Student: The target is the DUF1987 domain-containing protein, a bacterial protein, and the binder is a nanobody of 121 residues. I number each chain sequentially from its first residue, so these are not standard antibody numbers.
Target sequence: MEPIHREATTSTPTIHFDPVQHVLQISGESYPENAIAYYAPLIDALSTYLGEPAANLTIKLNVRYLNTSSVKSLMDIFDIADEAHRRGQTVEVYWYHDIDDDRSLQIAEEFSEDLTLPFHTEALSNGNTV
Starting nanobody: QVQLQESGGGLEQPGGSLRLSCATSGVGVRIKAMGWYRQAPGKQRELVATFRGDDPAKYADFVEGRFTISRDNAKNTVYLQMNGLRPEDTAVYYCHALIAPEGSMVADEYWGQGTQVTVSS

The predicted pose of the binder on its target:
Amino acid sequence: MEPIHREATTSTPTIHFDPVQHVLQISGESYPENAIAYYAPLIDALSTYLGEPAANLTIKLNVRYLNTSSVKSLMDIFDIADEAHRRGQTVEVYWYHDIDDDRSLQIAEEFSEDLTLPFHTEALSNGNTV
Amino acid sequence: QVQLQESGGGLEQPGGSLRLSCATSGVGVRIKAMGWYRQAPGKQRELVATFRGDDPAKYADFVEGRFTISRDNAKNTVYLQMNGLRPEDTAVYYCHALIAPEGSMVADEYWGQGTQVTVSS
Repeated sequence: MEPIHREATTSTPTIHFDPVQHVLQISGESYPENAIAYYAPLIDALSTYLGEPAANLTIKLNVRYLNTSSVKSLMDIFDIADEAHRRGQTVEVYWYHDIDDDRSLQIAEEFSEDLTLPFHTEALSNGNTV
Repeated sequence: QVQLQESGGGLEQPGGSLRLSCATSGVGVRIKAMGWYRQAPGKQRELVATFRGDDPAKYADFVEGRFTISRDNAKNTVYLQMNGLRPEDTAVYYCHALIAPEGSMVADEYWGQGTQVTVSS
């Protein structure tokens, strides 16, 4: 499977999907005008990748702002990951947040509320960014 | 409650000028994008000009250097200076903002009610 790399813009995050290292990284801000079109290639690739029973995945997020349609796209990504986890695949999420950002923790709890996969929150030191 | 208040529309002659303004109301808001769209009768709404984050302003190709967007961040206000107006610029102009309320990482889209710009011969 081909890796995905998308450079951040002011309105879209950095995305790195590495199927060899089994890692998906999403960092920055996400408020594209058409989130469905923006995320569709990633969602299709993840569905295909995790359709293989032996596939594992670690998802790492360091997001600061999302529009409502990006929230839905991330929920779709988490749902695909959680279904793979329920099938017995090793899939987990790391949600990174700035140490003083209670708002990030609140949305992470909302995302994880109905998920069964391991969902970890990790504080970053002041001044660190992804 | 967040509201967008537009002003400055009206009737103008070809080659004339108008200045639109749009102010955001609301306490503790964070604006991620702000700008102008327009919709002519029977057409889809289209971008005119916008600021996104700290990037320089973006303009639609049809602007052709005739319009200038500017902002006053202290007042959460964006302006559209429209010069060299043409009959095809006739449309309802909508203020658009992408705003995250205080205490939220989620930004949502807000639209003004629109202001009519009419350019006639």
How does the starting design sit on the target?

Tutor: No pose of it can be trusted, so I can't say which nanobody residues touch which target residues. Everything we say here about structure and binding comes from computer prediction, not from measurement. Each design is compared with the baseline, meaning the best one so far, and replaces it only if it is predicted to be better.

Student: The first design has two substitutions in the nanobody: K32R in CDR1, which keeps the positive charge, and M105P in CDR3, which swaps a flexible side chain for a rigid ring. What happens?

Tutor: With K32R and M105P together, predicted binding is weaker, so the baseline stays. Neither the old residues nor the new ones have a reliable placement, so contacts can't explain the drop. Proline does restrict the backbone and cannot donate a backbone hydrogen bond, which may matter in a CDR3 loop, but this pair alone can't show which substitution is responsible.

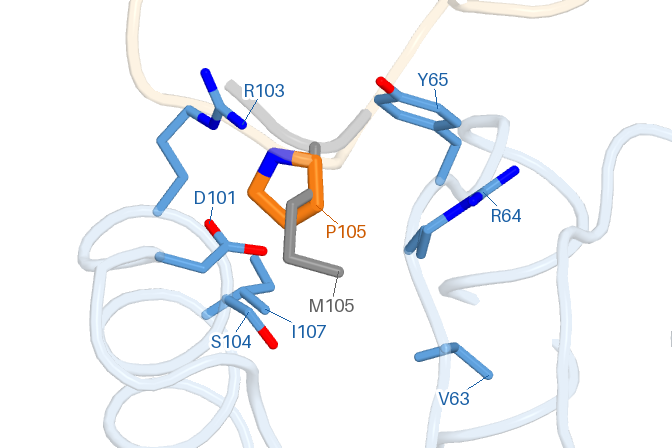
Close-up of M105P in the nanobody, with the old side chain gray, the new one orange and target residues including Arg64, Tyr65 and Arg103 blue. Here and below, any dashes link polar atoms that lie close in one sampled model; the discussion ignores those that don't recur across predictions.

Student: Then take K32R by itself, with Met105 left in place.

Tutor: K32R alone leaves predicted binding unchanged, and the baseline stays as it was. The swap keeps a long, positively charged side chain, which may be why little changes, though there is still no dependable pose to check. Set beside the previous design, this suggests that the earlier loss depends on M105P.

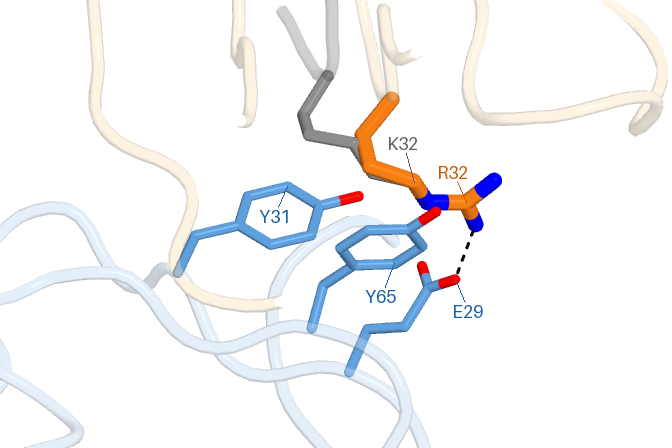
Close-up of K32R in the nanobody, with the target's Glu29, Tyr31 and Tyr65.

Student: Next is L98E, early in CDR3. It replaces a greasy side chain with an acidic one.

Tutor: L98E is predicted to be strongly beneficial, and it becomes the new baseline. Leu98 has no reliable placement, whereas Glu98 hydrogen-bonds to the target's Asn67, a loop residue, and lies against it. A likely reason is that glutamate can hydrogen-bond with asparagine's polar side chain, which leucine's side chain cannot do.

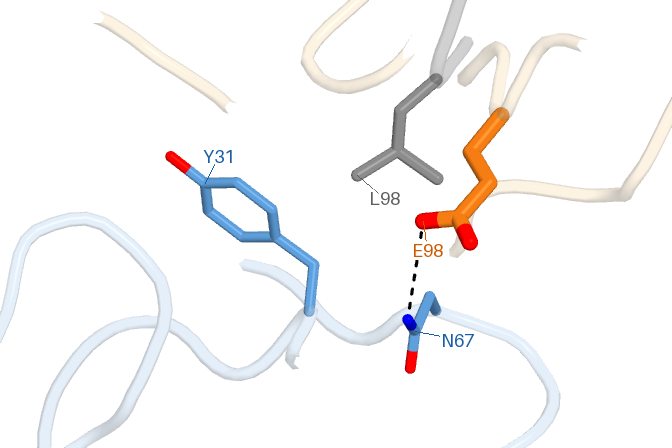
Close-up of L98E in the nanobody, with the target's Tyr31 and Asn67.

Student: Now two CDR3 positions change at once: E98F and A107Y. Both bring in large aromatic rings.

Tutor: For E98F with A107Y, predicted affinity is far lower, so the baseline keeps Glu98 and Ala107. In the baseline, Glu98 bonds to Asn67, while Ala107 touches the target's Tyr65 and forms backbone hydrogen bonds with Leu66 and Thr68. In the new design neither position has a trustworthy placement. Phenylalanine's side chain cannot replace glutamate's hydrogen bond, but the blame can't be divided between the two substitutions.

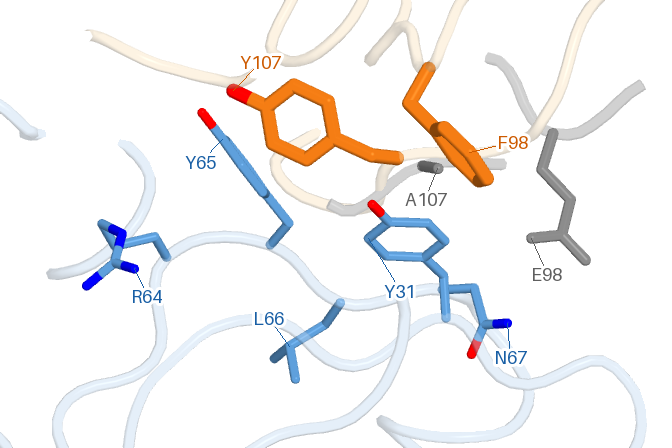
Close-up of E98F and A107Y in the nanobody, with target residues including Tyr65, Leu66 and Asn67.

Student: K58N is in CDR2. The side chain stays polar but becomes shorter and loses its charge.

Tutor: K58N makes predicted binding much weaker, and the baseline is kept. Lys58 forms a salt bridge with the target's Glu33, in a loop. Asparagine is neutral and cannot form one, which probably contributes to the loss. The pose as a whole is no longer reliable either.

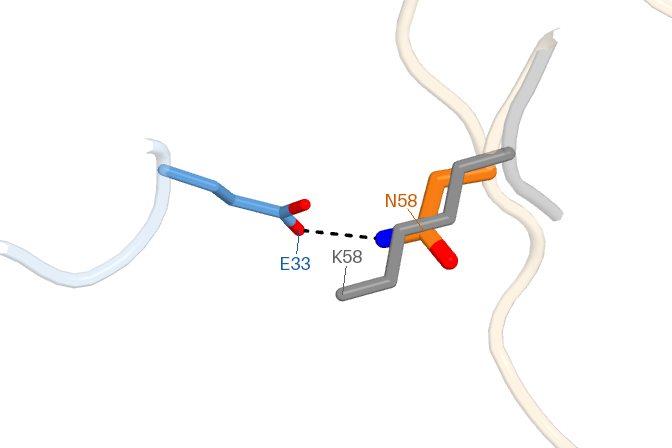
Close-up of K58N in the nanobody, with the target's Glu33.

Student: What about R30G in CDR1, which removes the whole side chain?

Tutor: R30G is predicted to be highly deleterious, so Arg30 stays in the baseline. Arg30 lies against the ring of the target's Tyr65. Glycine has no side chain to cover that ring, a plausible reason for the loss, and here too the pose can no longer be trusted.

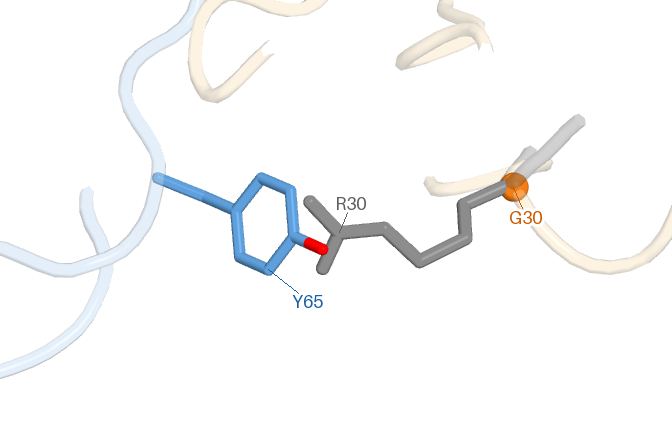
Close-up of R30G in the nanobody, with the target's Tyr65.

Student: The next design pairs D55S in CDR2 with D108Y in CDR3. Two acidic residues go, one for a small polar side chain and the other for a large aromatic one.

Tutor: With D55S and D108Y together, predicted binding is improved, and both enter the baseline. Asp55 hydrogen-bonds to the target's Thr10, while Ser55 makes only slight contact with it, though the backbone of neighboring Asp54 now bonds to Thr10. Asp108 hardly meets the target's Thr68, but Tyr108 rests firmly against it. The larger tyrosine may help by covering more surface, yet some contacts from residues 105 to 107 disappear, and the two substitutions can't be credited separately.

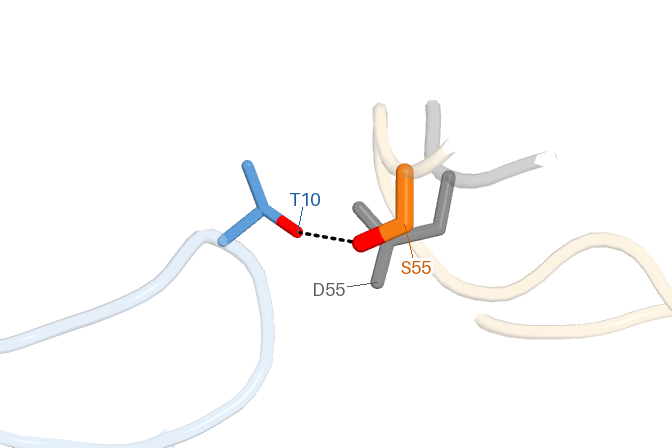
Close-up of D55S in the nanobody, with the target's Thr10.

Student: Back to position 32 in CDR1, this time with K32L. That gives up a positive charge for a greasy side chain.

Tutor: K32L makes predicted binding much stronger, and it joins the baseline. Lys32 has a salt bridge with the target's Glu29 and touches Tyr31 and Tyr65. Leu32 loses the salt bridge but keeps both tyrosines, and the nanobody's Arg30 now pairs with Glu29 instead. Leucine probably suits the two aromatic rings without the cost of burying a charge.

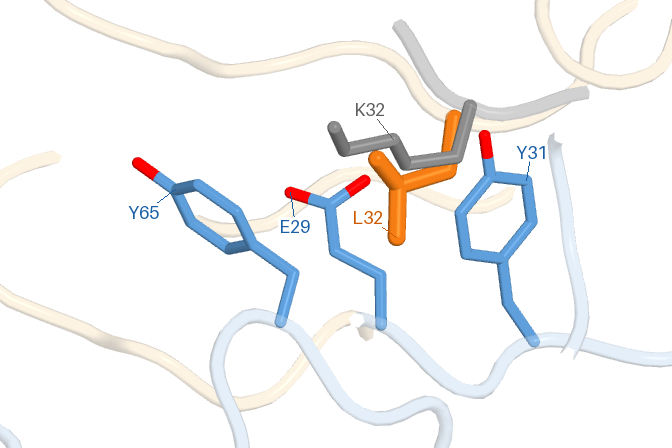
Close-up of K32L in the nanobody, with the target's Glu29, Tyr31 and Tyr65.

Student: A100D puts a larger, negatively charged side chain in CDR3 in place of a tiny one.

Tutor: For A100D, predicted affinity is much lower, and the baseline keeps Ala100. Both residues touch the target's Tyr65, and Asp100 even adds a hydrogen bond to it. Elsewhere, though, Arg52 loses its contacts with the target's Ser11 and Tyr31, and Asp54 loses its backbone bond to Thr10. Perhaps the bulkier, charged side chain fits poorly here and shifts the rest of the interface.

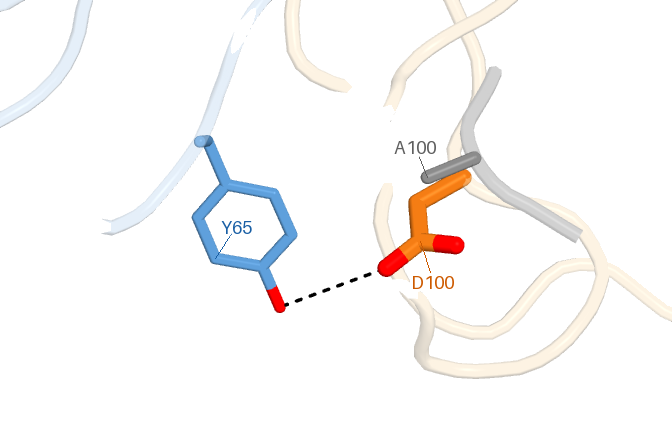
Close-up of A100D in the nanobody, with the target's Tyr65.

Student: Positions 98 and 107 change together again, now as E98N and A107Y. Asparagine is polar but uncharged.

Tutor: E98N with A107Y is predicted to be strongly deleterious, so the baseline doesn't change. Glu98 bonds to the target's Asn67, but Asn98 holds no lasting contact. Tyr107 reaches Tyr31, Tyr65 and Asn67 on the target, yet it keeps the backbone bond with Leu66 and loses the one with Thr68. Leu32 also comes away from Tyr65. The larger side chain may disturb its surroundings, but the two effects can't be separated.

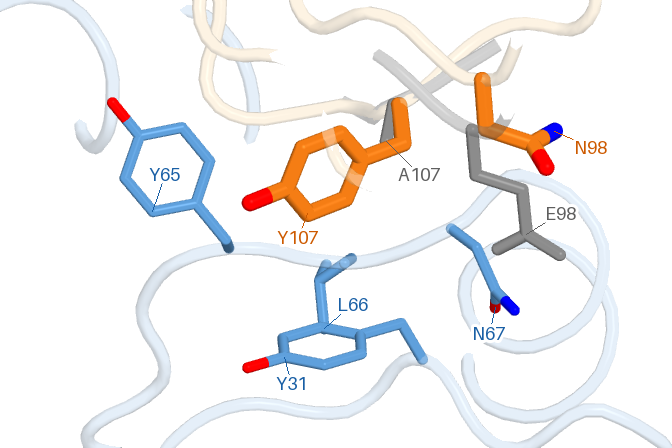
Close-up of E98N and A107Y in the nanobody, with target residues including Tyr31, Tyr65 and Asn67.

Student: A related pair is E98H with A107F. Does a different ring at each position change the picture?

Tutor: With E98H and A107F, predicted binding is again greatly reduced, and the baseline remains. His98 makes no stable contact to replace Glu98's bond to Asn67. Phe107 keeps both backbone bonds, to Leu66 and Thr68, and gains the target's Tyr31 and Tyr65. Meanwhile Leu32 loses Tyr65, and Arg52 loses Ser11 and Tyr31. More aromatic contact at 107 evidently doesn't make up for the rest, though the pair still hides which substitution costs more.

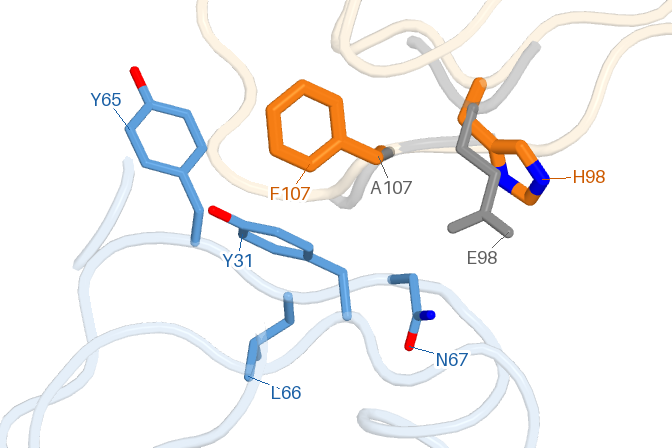
Close-up of E98H and A107F in the nanobody, with target residues including Tyr31, Tyr65 and Asn67.

Student: A100L returns to position 100 with a larger side chain that is greasy rather than charged.

Tutor: A100L makes predicted binding far weaker, so Ala100 stays. Leu100 still touches the target's Tyr65, but Leu32 no longer does, Val106 leaves the target's Ile107, and Asp54 gives up its backbone bond to Thr10. Aspartate and leucine differ in charge but are both bigger than alanine, so limited space is a reasonable inference.

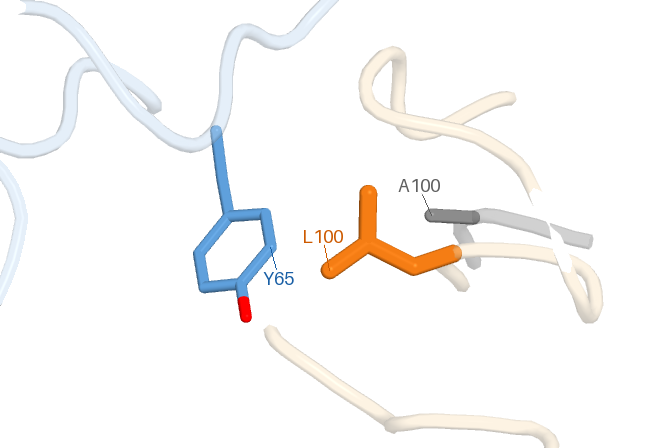
Close-up of A100L in the nanobody, with the target's Tyr65.

Student: A107T changes position 107 alone, with a modest increase in size and an added hydroxyl group.

Tutor: A107T is predicted to be highly deleterious, and the baseline keeps Ala107. Locally that is surprising: Thr107 keeps the backbone bonds with Leu66 and Thr68, touches Tyr65 and Asn67, and its side chain bonds to Asn67's backbone. The losses lie elsewhere, in the salt bridges from Arg30 to Glu29 and from Lys58 to Glu33. Even a small increase in size may be poorly tolerated, but the contacts don't prove it.

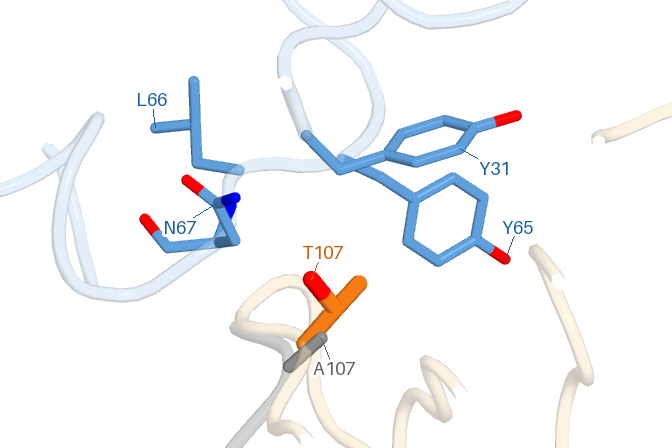
Close-up of A107T in the nanobody, with target residues including Tyr65, Leu66 and Asn67.

Student: Now E98R on its own, which reverses the charge at position 98.

Tutor: For E98R, predicted affinity is far lower, and Glu98 is retained. Arg98 lies against the target's Tyr31 instead of bonding to Asn67, and Arg30 loses both its salt bridge with Glu29 and its contact with Tyr65. Arginine can also form hydrogen bonds, so that ability alone isn't enough; its greater length and opposite charge may be what doesn't suit this spot.

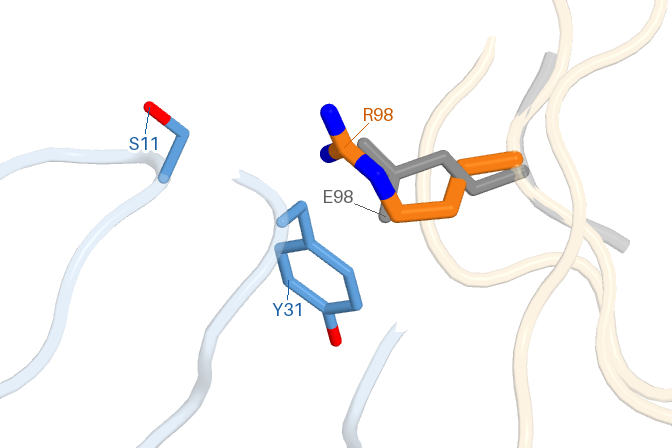
Close-up of E98R in the nanobody, with the old binder laid onto the new pose and the target's Ser11 and Tyr31 shown.

Student: And R52T in CDR2, which trades a long charged side chain for a short neutral one?

Tutor: R52T makes predicted binding weaker, so Arg52 stays. Arg52 touches the target's Ser11, Tyr31 and Glu33, and its side chain bonds to Tyr31's backbone. Thr52 keeps only the contact with Tyr31, and Asp54's backbone bond to Thr10 goes too. The shorter side chain probably can't span the same area.

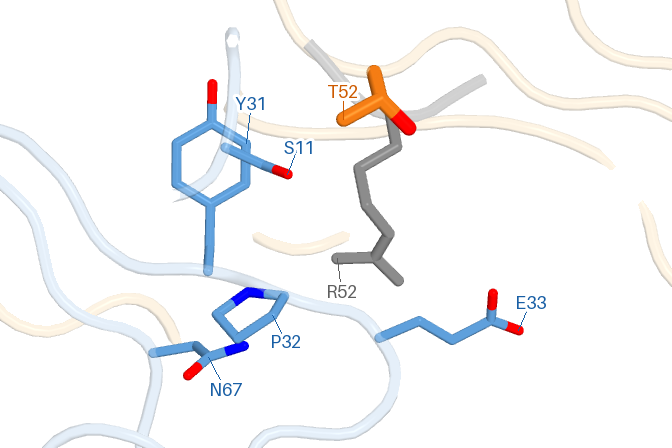
Close-up of R52T in the nanobody, with target residues including Ser11, Tyr31 and Glu33.

Student: So which design is the overall best?

Tutor: It is the baseline set by K32L, which also carries L98E, D55S and D108Y. Its predicted binding is far stronger than the starting design's, and its predicted interface is confident.
Best nanobody: QVQLQESGGGLEQPGGSLRLSCATSGVGVRILAMGWYRQAPGKQRELVATFRGDSPAKYADFVEGRFTISRDNAKNTVYLQMNGLRPEDTAVYYCHAEIAPEGSMVAYEYWGQGTQVTVSS

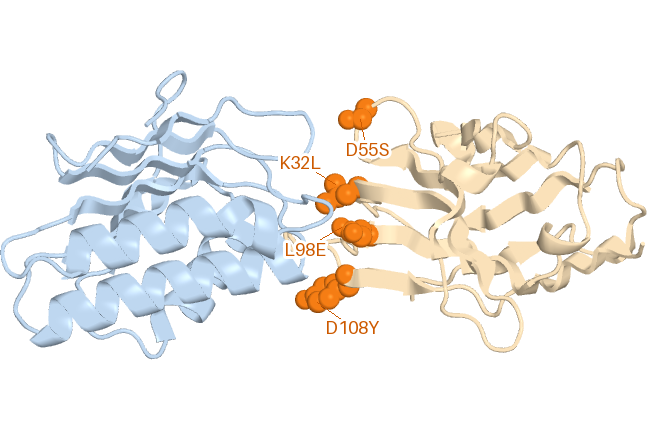
The whole complex, with the target in pale blue, the nanobody in pale orange and the side chains that differ from the start as orange spheres.

Student: What does this target want from a binder?

Tutor: The predictions favor matching charge with charge around the target's acidic loop. Lys58 pairs with Glu33 and Arg30 with Glu29, while Arg52 spans Ser11, Tyr31 and Glu33; the shorter, neutral replacements tried at these positions all do worse. Between those charges, position 32 favors a greasy side chain against Tyr31 and Tyr65, as long as Arg30 can take over Glu29.

In CDR3, position 98 favors glutamate, which bonds to Asn67. Arginine fails there on its own, while phenylalanine, asparagine and histidine fail only in company with changes at 107. Position 100 favors a small side chain beside Tyr65, since both larger ones do much worse. Alanine also looks best at 107, where the backbone bonds to Leu66 and Thr68; threonine alone is harmful, and the aromatic rings were tried only alongside changes at 98. Tyrosine at 108 covers Thr68, but its benefit can't be separated from that of serine at 55. Proline at 105 is best avoided, though that evidence comes from a design without a reliable pose.

The broader lesson is that an added contact is not always a gain. Several substitutions pick up new contacts at their own position and are still predicted to bind far more weakly, often as contacts elsewhere are lost.